The target was the bleomycin resistance protein from Actinomycetes.

Target sequence: MIHDDTARRSRGIARAPVYLDHVNARLNGQTAPILPSRDLSATVEFYTRLGFTVDGRYPDDGYLIISRDDVELHFFSAPDMSPLADAHAVYLRLDTDVRAVHEEWSRLGITDSPTGNPRLLAPEMTGYGMLEFALVDPDGNLFRIGAEIP

Starting binder sequence: MDKKILEAAEKFVEALDEWNSSGGDEEAYEDMLEAAEELLEAVEEYVEENEDVDEELKELYEELKAYVNRPIPWTDSLIKAIAKELIKRFS

Predicted complex (target, then binder):
């Protein structure tokens, strides 16, 4: 690590090599998963119970944008999709409070059955260093929601 | 009771846990897939021999079958939940 801190330059932990200010752009933004939905109205009903807000609803284009906190999701209309074959997956890494999110959603009456859409499975310690639970939405889309175990 | 399903489901859970803790060991992955195939075979045999299988068991069977036919790594936790339910059901 090259360390340099002078009055006429950016201040930080280290001065990079001479080319840094012209070499690297930053991917400073959010990503939004784009997920299939057999019925966008049912998708709105399900996700608003989970605390999401509708940001945009475009029925002529078969498109939906929702968000909660820092999470933004898009949905496209796919009335003929097969959940087992066509559903998508999202990994959501939380900084904290995986159990708190699960506890909040567990009060909504979503079954904890190992099958069926939707379903909400209990948090488990994984063999790869995460505490993680699964949410499966009405169309079979999988959210793996986890945090690193300290 | 059908000990084949119980033994295969327990073997699969153990193999999955070993795969997940292995840091990407190819042999552990292949062992896990083999255990999943054995579990599917046991469940399929049971479903074929019993004409009054309930809807929940049919759903467990269909999702397990989809996984074995096209293993998708990020769905492992869902298949683990299925195997644990099979253990509970056939204990």
């Amino acid at each position: 690590m090259i360390h340099d801190d002078t009055a006429r330059r950016s201040r930080g932990i280290a001065r990079a090599p001479v080319y840094l200010d012209h070499v690297n752009a930053r991917l400073n933004g959010q990503t939004a998963p784009i997920l299939p939905s057999r019925d966008l109205s049912a998708t709105v009903e399900f996700y608003t119970r989970l605390g999401f807000t509708v940001d945009g609803r475009y029925p002529d284009d078969g498109y939906l944008i929702i968000s909660r906190d820092d999470v933004e999701l898009h949905f496209f209309s796919a009335p003929d999709m097969s959940p087992l074959a066509d559903a998508h997956a999202v990994y959501l890494r939380l900084d904290t409070d995986v159990r708190a999110v699960h506890e909040e959603w567990s009060r909504l009456g979503i079954t904890d059955s190992p099958t069926g859409n939707p379903r909400l499975l209990a948090p488990e310690m994984t063999g790869y260093g995460m505490l993680e639970f699964a949410l499966v939405d009405p169309d079979g889309n999988l959210f793996r929601i986890g945090a690193e175990i300290p | 009771m059908d000990k084949k399903i119980l033994e295969a489901a327990e073997k699969f859970v153990e193999a999955l846990d070993e795969w997940n803790s292995s840091g990407g060991d190819e042999e552990a992955y292949e062992d896990m897939l083999e255990a999943a195939e054995e579990l599917l075979e046991a469940v399929e045999e049971y479903v074929e021999e019993n004409e009054d299988v309930d809807e929940e068991l049919k759903e467990l069977y269909e999702e397990l079958k989809a996984y074995v036919n096209r293993p998708i790594p990020w769905t492992d936790s869902l298949i683990k939940a299925i195997a644990k339910e099979l253990i509970k059901r056939f204990s």

All structures and outcomes described here were computed rather than measured, and remain unverified predictions.

The first design made two swaps in the binder: N to E at position 20, which lay in helix 1 against the target's Y128, and I to K at position 72, a loop residue with no steady contact. Relative to the start, predicted affinity rose greatly. E20 kept Y128 and added a hydrogen bond to the target's G127 backbone, while K72 bonded to the backbone of the target's L84 and A85. Both new side chains probably served as polar anchors, though their shares could not be separated. This design became the template, the best binder so far and the basis for further swaps.

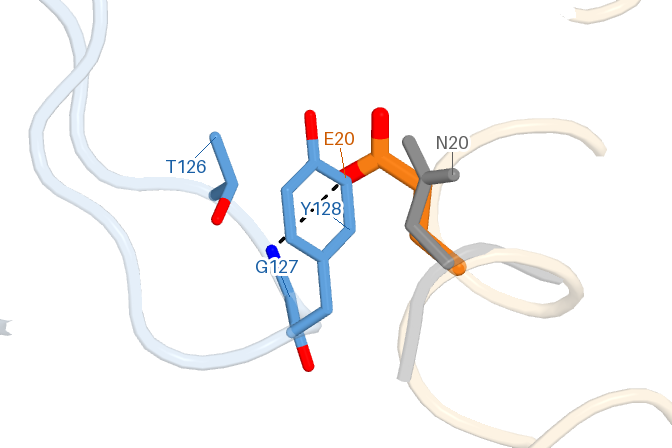
N to E at position 20 near the target's T126, G127 and Y128, with the old side chain gray, the new one orange and target residues blue. Throughout, dashed lines are the polar contacts of just the one model drawn; only those that persist from model to model count as bonds in the text.

The next design introduced E to M at position 20, E to Q at position 59 and A to E at position 81. The old residues touched the target's G127 and Y128, its T115 and its P114, respectively. The computed verdict was weaker binding, and the template stayed. Q59 gained a hydrogen bond to T115, but M20 could not make the bond to G127 and only grazed Y128. E81 met the target's L121 and came close to its E124, so charge repulsion may have added to the loss.

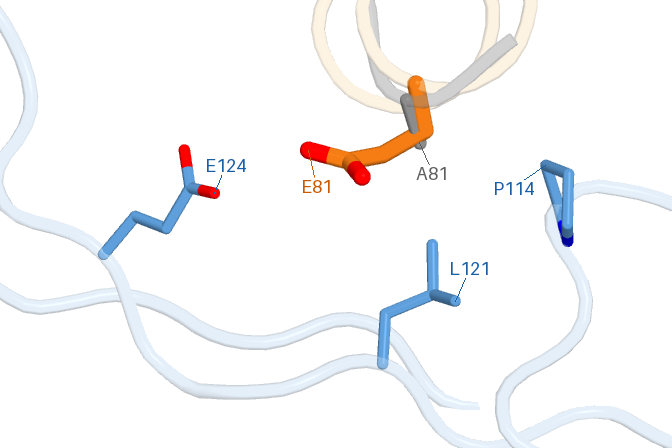
A to E at position 81, with the target's P114, L121 and E124.

Another design combined E to V at position 20, the anchor to the target's G127, with two swaps in helix 3: E to T at position 59, against the target's T115, and A to R at position 66, at the fringe of its L84. The modelled hold was much weaker, and the swaps were dropped. The binder shifted, setting V20 against the target's M125 and T126. T59 stayed on T115 and R66 bonded to the L84 backbone, but the binder's K72 lost both its bonds. Losing both earlier anchors plausibly outweighed the new contacts.

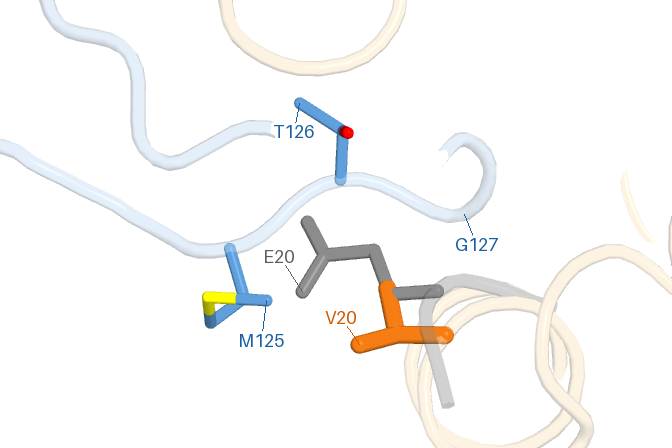
E to V at position 20, with the old binder laid onto the new pose beside the target's M125, T126 and G127.

The swaps E to D at position 59 and W to G at position 74 shortened residues that rested on the target's T115 and A89, respectively. Predicted binding was indistinguishable from that of the template, which was retained. D59 scarcely reached T115, the backbone of G74 bonded to the target's R144, and the binder's K72 moved its bonding to the target's A87. The rearranged loop apparently made up for the missing ring.

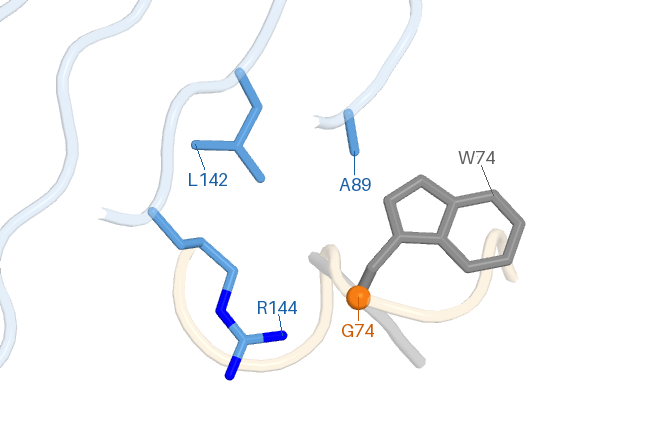
W to G at position 74, with the target's A89, L142 and R144.

Two acidic residues were then replaced: E to W at position 63, which touched the target's L84 and formed a salt bridge with its R119, and E to L at position 85, beside its P114. The pair sharply reduced predicted affinity and was discarded. L85 kept its contact, while W63 lay against L84 and T115 of the target without the bridge. The binder's L60 also lost P114, suggesting that the bulky ring disturbed nearby packing, although neither swap was tested alone.

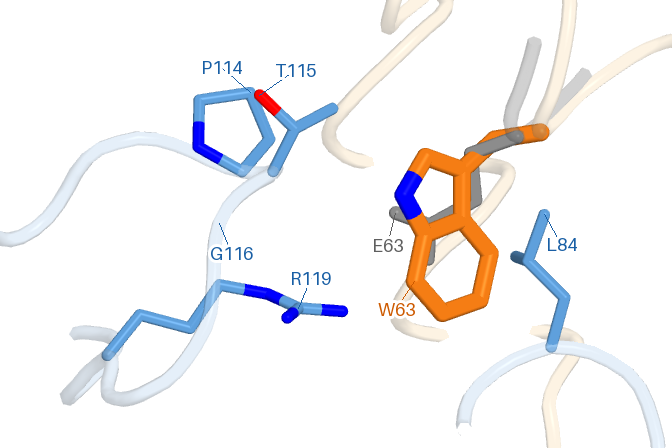
E to W at position 63, with the target's L84, P114, T115, G116 and R119.

Neither K to R at position 3 nor E to N at position 38, in helices 1 and 2, involved a residue in steady contact with the target. Modelled binding was essentially unaffected, and the template stood. The new residues made no lasting contact either, which probably explained the result.

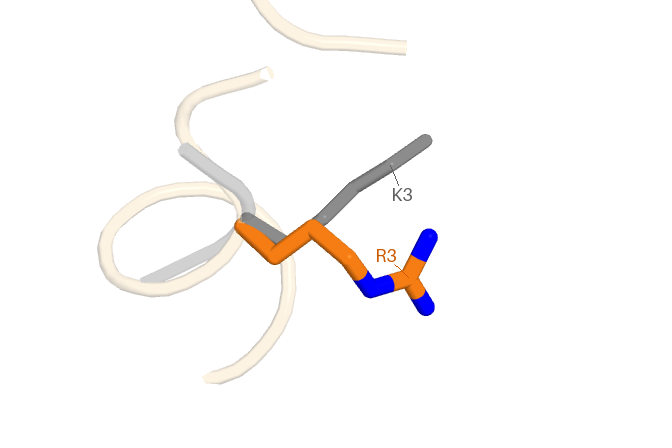
K to R at position 3, with no target residue near enough to be drawn.

The following design revisited E to D at position 59 and W to G at position 74, which touched the target's T115 and A89, and added L to M at position 60, over its P114 and T115. Predicted affinity rose, and all three swaps entered the template. D59 and M60 kept the old partners, G74 again bonded to the target's R144, and the binder's K72 exchanged the target's A85 for A87. Since the other two swaps had been neutral together, the gain pointed to M60, at least in their company. Flexible methionine may have fitted this target loop better than branched leucine, though the contacts did not show how.

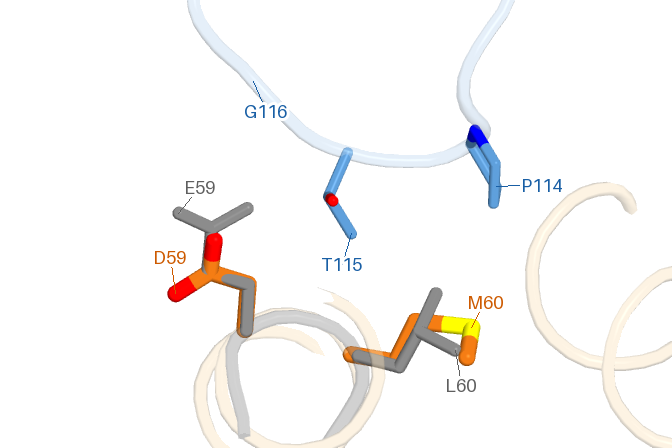
L to M at position 60 and E to D at position 59, with the target's P114, T115 and G116.

Three polar residues came next: M to Q at position 60, S to D at position 77 and A to E at position 81. M60 had covered the target's P114 and T115, S77 had brushed its L142 and R144, and A81 had rested on P114. Binding was predicted to be much impaired, and none was kept. Q60 lost P114. D77 formed a salt bridge with R144 but approached the target's E132, while E81 again neared its E124. Repulsion between helix 4 and these acidic residues was a likely contributor.

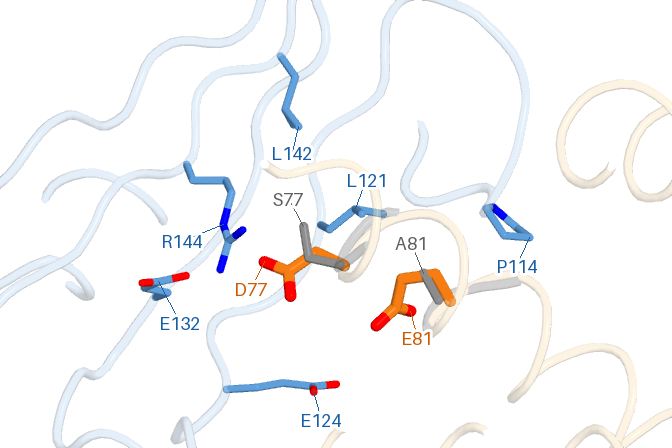
A to E at position 81 and S to D at position 77, with the target's P114, L121, E124, E132, L142 and R144.

One variant paired E to Q at position 56, hydrogen-bonded to the target's S113, with L to R at position 78, which lay on the target's strand residues R119, V136 and L142. Its computed hold was far weaker, leaving the template in place. Q56 lost the bond, and R78 kept L142 but brought its positive charge close to R119. A charged group probably suited this largely hydrophobic patch poorly.

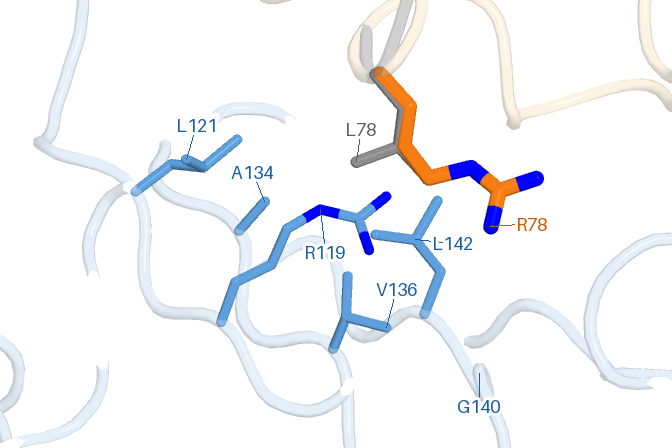
L to R at position 78, with the target's R119, L121, A134, V136 and L142.

Two serines were exchanged next: S to K at position 21, which only skimmed the target's G127, and S to V at position 77, just reaching its L142 and R144. This design was predicted to bind more tightly and became the template. K21 settled against G127, and V77 against L142 and R144. Elsewhere, the binder's E63 gained a bond to the target's G116 backbone, while its E56 lost the target's S113. Both larger side chains plausibly filled space that serine had left open, but neither could be credited alone.

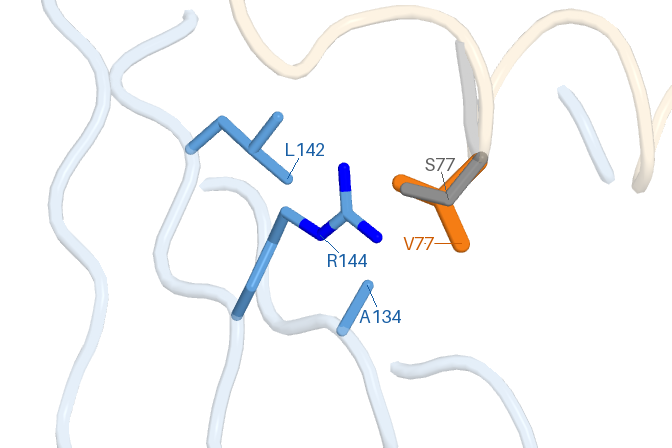
S to V at position 77, with the target's A134, L142 and R144.

A further design made the swaps K to E at position 11, without steady target contact, E to Q at position 20, bonded to the target's G127, and I to V at position 82, on its T115. The set was neutral for predicted affinity and was not adopted. E11 found no partner and V82 only brushed the target's P114. Q20 preserved the bond and the contact with the target's Y128, suggesting that hydrogen bonding mattered more here than charge.

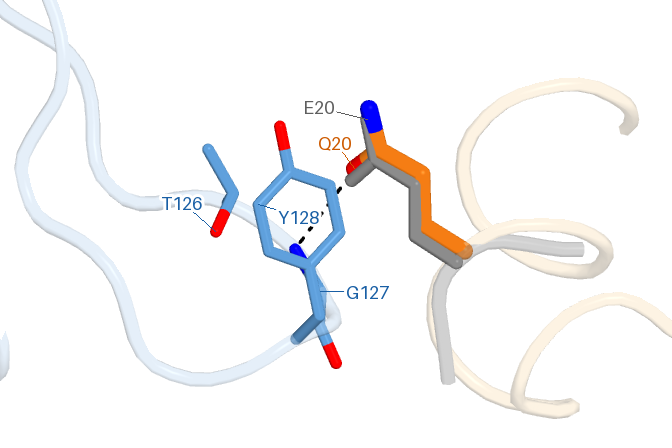
E to Q at position 20, with the target's T126, G127 and Y128.

E to Q at position 20, the G127 anchor, was tried again with D to E at position 76, which formed a salt bridge with the target's R144. Modelled binding was about the same, so the template remained. Both interactions survived, as might be expected from such conservative swaps.

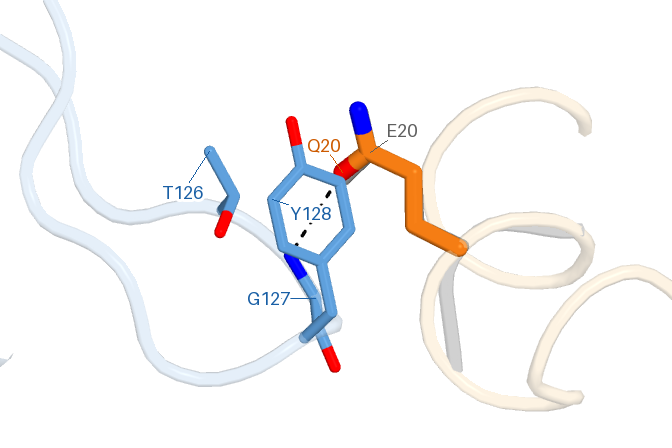
E to Q at position 20 in this design, beside the target's T126, G127 and Y128.

The swap D to E at position 76, opposite the target's R144, was also paired with E to L at position 56, which by then had no steady contact. Relative to the template, predicted affinity was neither raised nor lowered, and the pair was set aside. E76 held the bridge and L56 reached the target's P114, an addition that was perhaps too peripheral to matter.

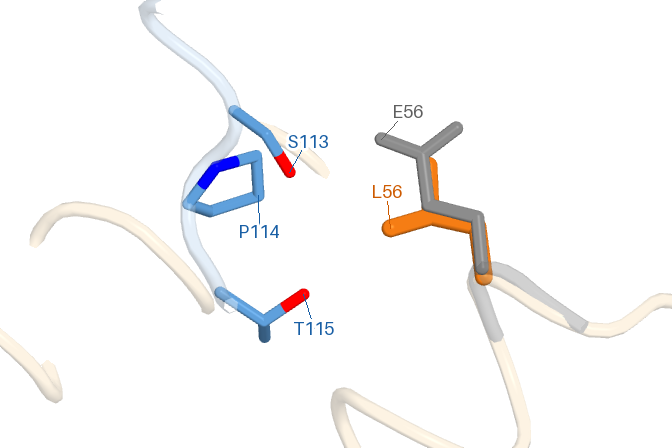
E to L at position 56, with the target's S113, P114 and T115.

Next came A to I at position 66, against the target's L84, and E to D at position 85, against its P114. The computed verdict was no appreciable change, and the template was kept. D85 stayed on P114 and I66 extended to the target's A85, but the binder's Y67 lost the target's L84 and R119, and its M60 lost P114. Gains and losses may have cancelled.

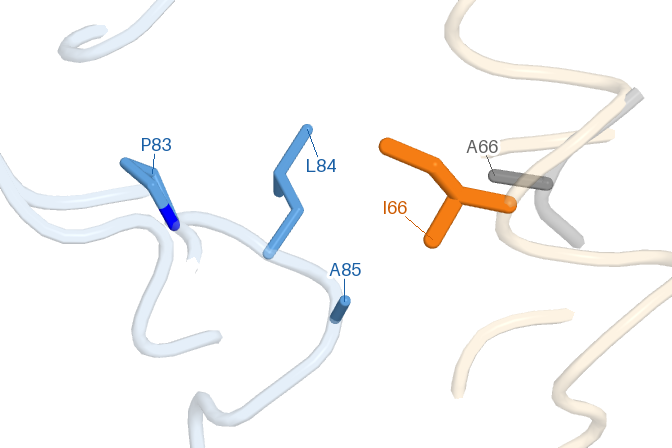
A to I at position 66, with the target's P83, L84 and A85.

Another variant joined D to E at position 59, on the target's T115, to E to A at position 63, which touched the target's L84 and T115, bonded to G116 and bridged to R119. Its modelled hold was unchanged, and it was not carried forward. A63 retained only a faint touch on L84, whereas E59 and the binder's E56 gained bonds to the target's T115 and S113. The salt bridge thus seemed dispensable here, which made bulk a likelier problem for the earlier W63 than lost charge.

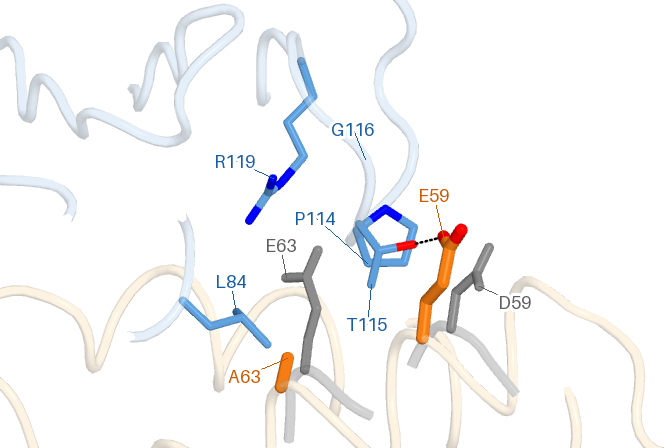
E to A at position 63 and D to E at position 59, with the target's L84, P114, T115, G116 and R119.

The swaps M to A at position 60, L to W at position 78 and K to R at position 80 altered residues that met the target's P114 and T115, its L142, and its E124, respectively. Predicted binding was far looser, and the template stood. R80 preserved the salt bridge to E124, but A60 hardly reached T115. W78 spread over the target's R119, V136 and L142, while the binder's K21 and Y67 lost their contacts. The ring may have been too large to let the binder seat properly, and the truncation at position 60 may also have contributed.

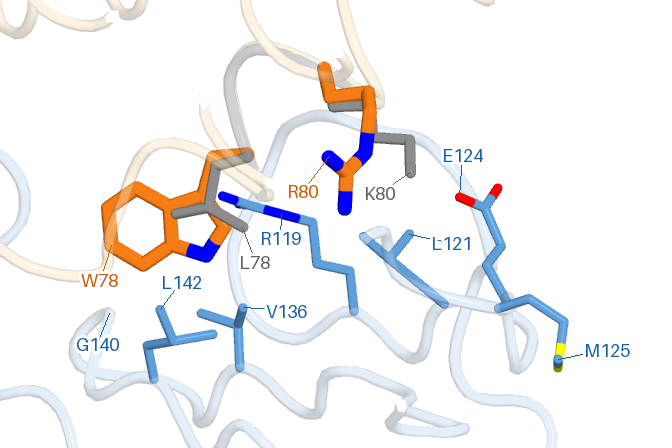
L to W at position 78 and K to R at position 80, with the target's R119, L121, E124, V136 and L142.

D to G at position 59 and M to E at position 60 changed neighbours that both rested on the target's T115, with M60 also covering P114. The pair was roughly neutral for predicted affinity and was not retained. G59 scarcely met T115, and E60 kept T115 but lost P114. The contacts did not explain this tolerance, which cautioned against blaming position 60 for the earlier losses with Q and A.

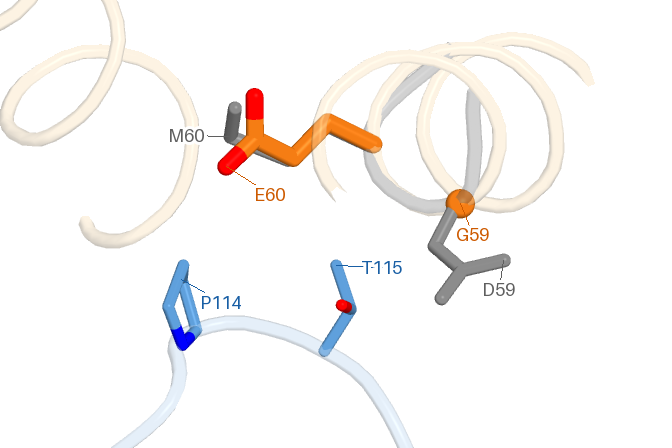
M to E at position 60 and D to G at position 59, with the target's P114 and T115.

The best design overall was the template carrying E20, K21, D59, M60, K72, G74 and V77. It had a confidently modelled interface and was predicted to bind far better than the start.

Final binder sequence: MDKKILEAAEKFVEALDEWEKSGGDEEAYEDMLEAAEELLEAVEEYVEENEDVDEELKDMYEELKAYVNRPKPGTDVLIKAIAKELIKRFS

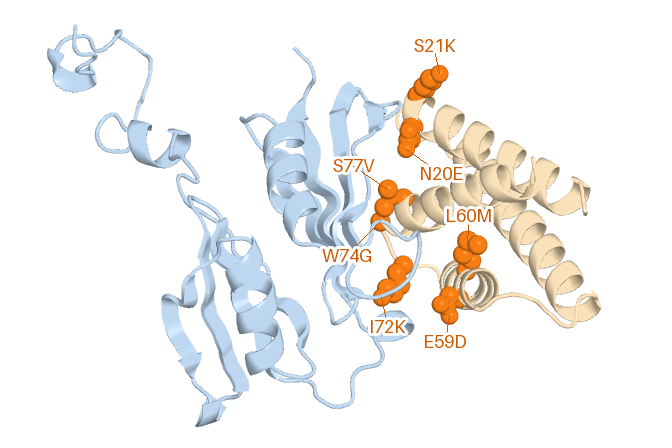
The whole final complex, with the target pale blue, the binder pale orange and side chains that differ from the start as orange spheres.

Taken together, the predictions favored a binder with polar anchors to the target's backbone: E or Q at position 20 for G127, with K21 alongside, and K at position 72 for L84 and A87. Between them, they favored moderately sized hydrophobic side chains, with the binder's V77 and L78 on the target's strands around L142, and its M60 and small A81 on the P114 and T115 loop. Methionine was preferred to leucine at position 60 but was not indispensable. An acidic residue at position 76 and lysines at 80 and 84 complemented the target's R144 and E124, although their necessity was untested. Positions 56, 59 and 74 were more forgiving.

The features to avoid, each inferred from designs with several swaps, were hydrophobic residues at position 20, tryptophan at 63 or 78, arginine at 78 near the target's R119, and acidic residues at 77 or 81 near its E132 and E124.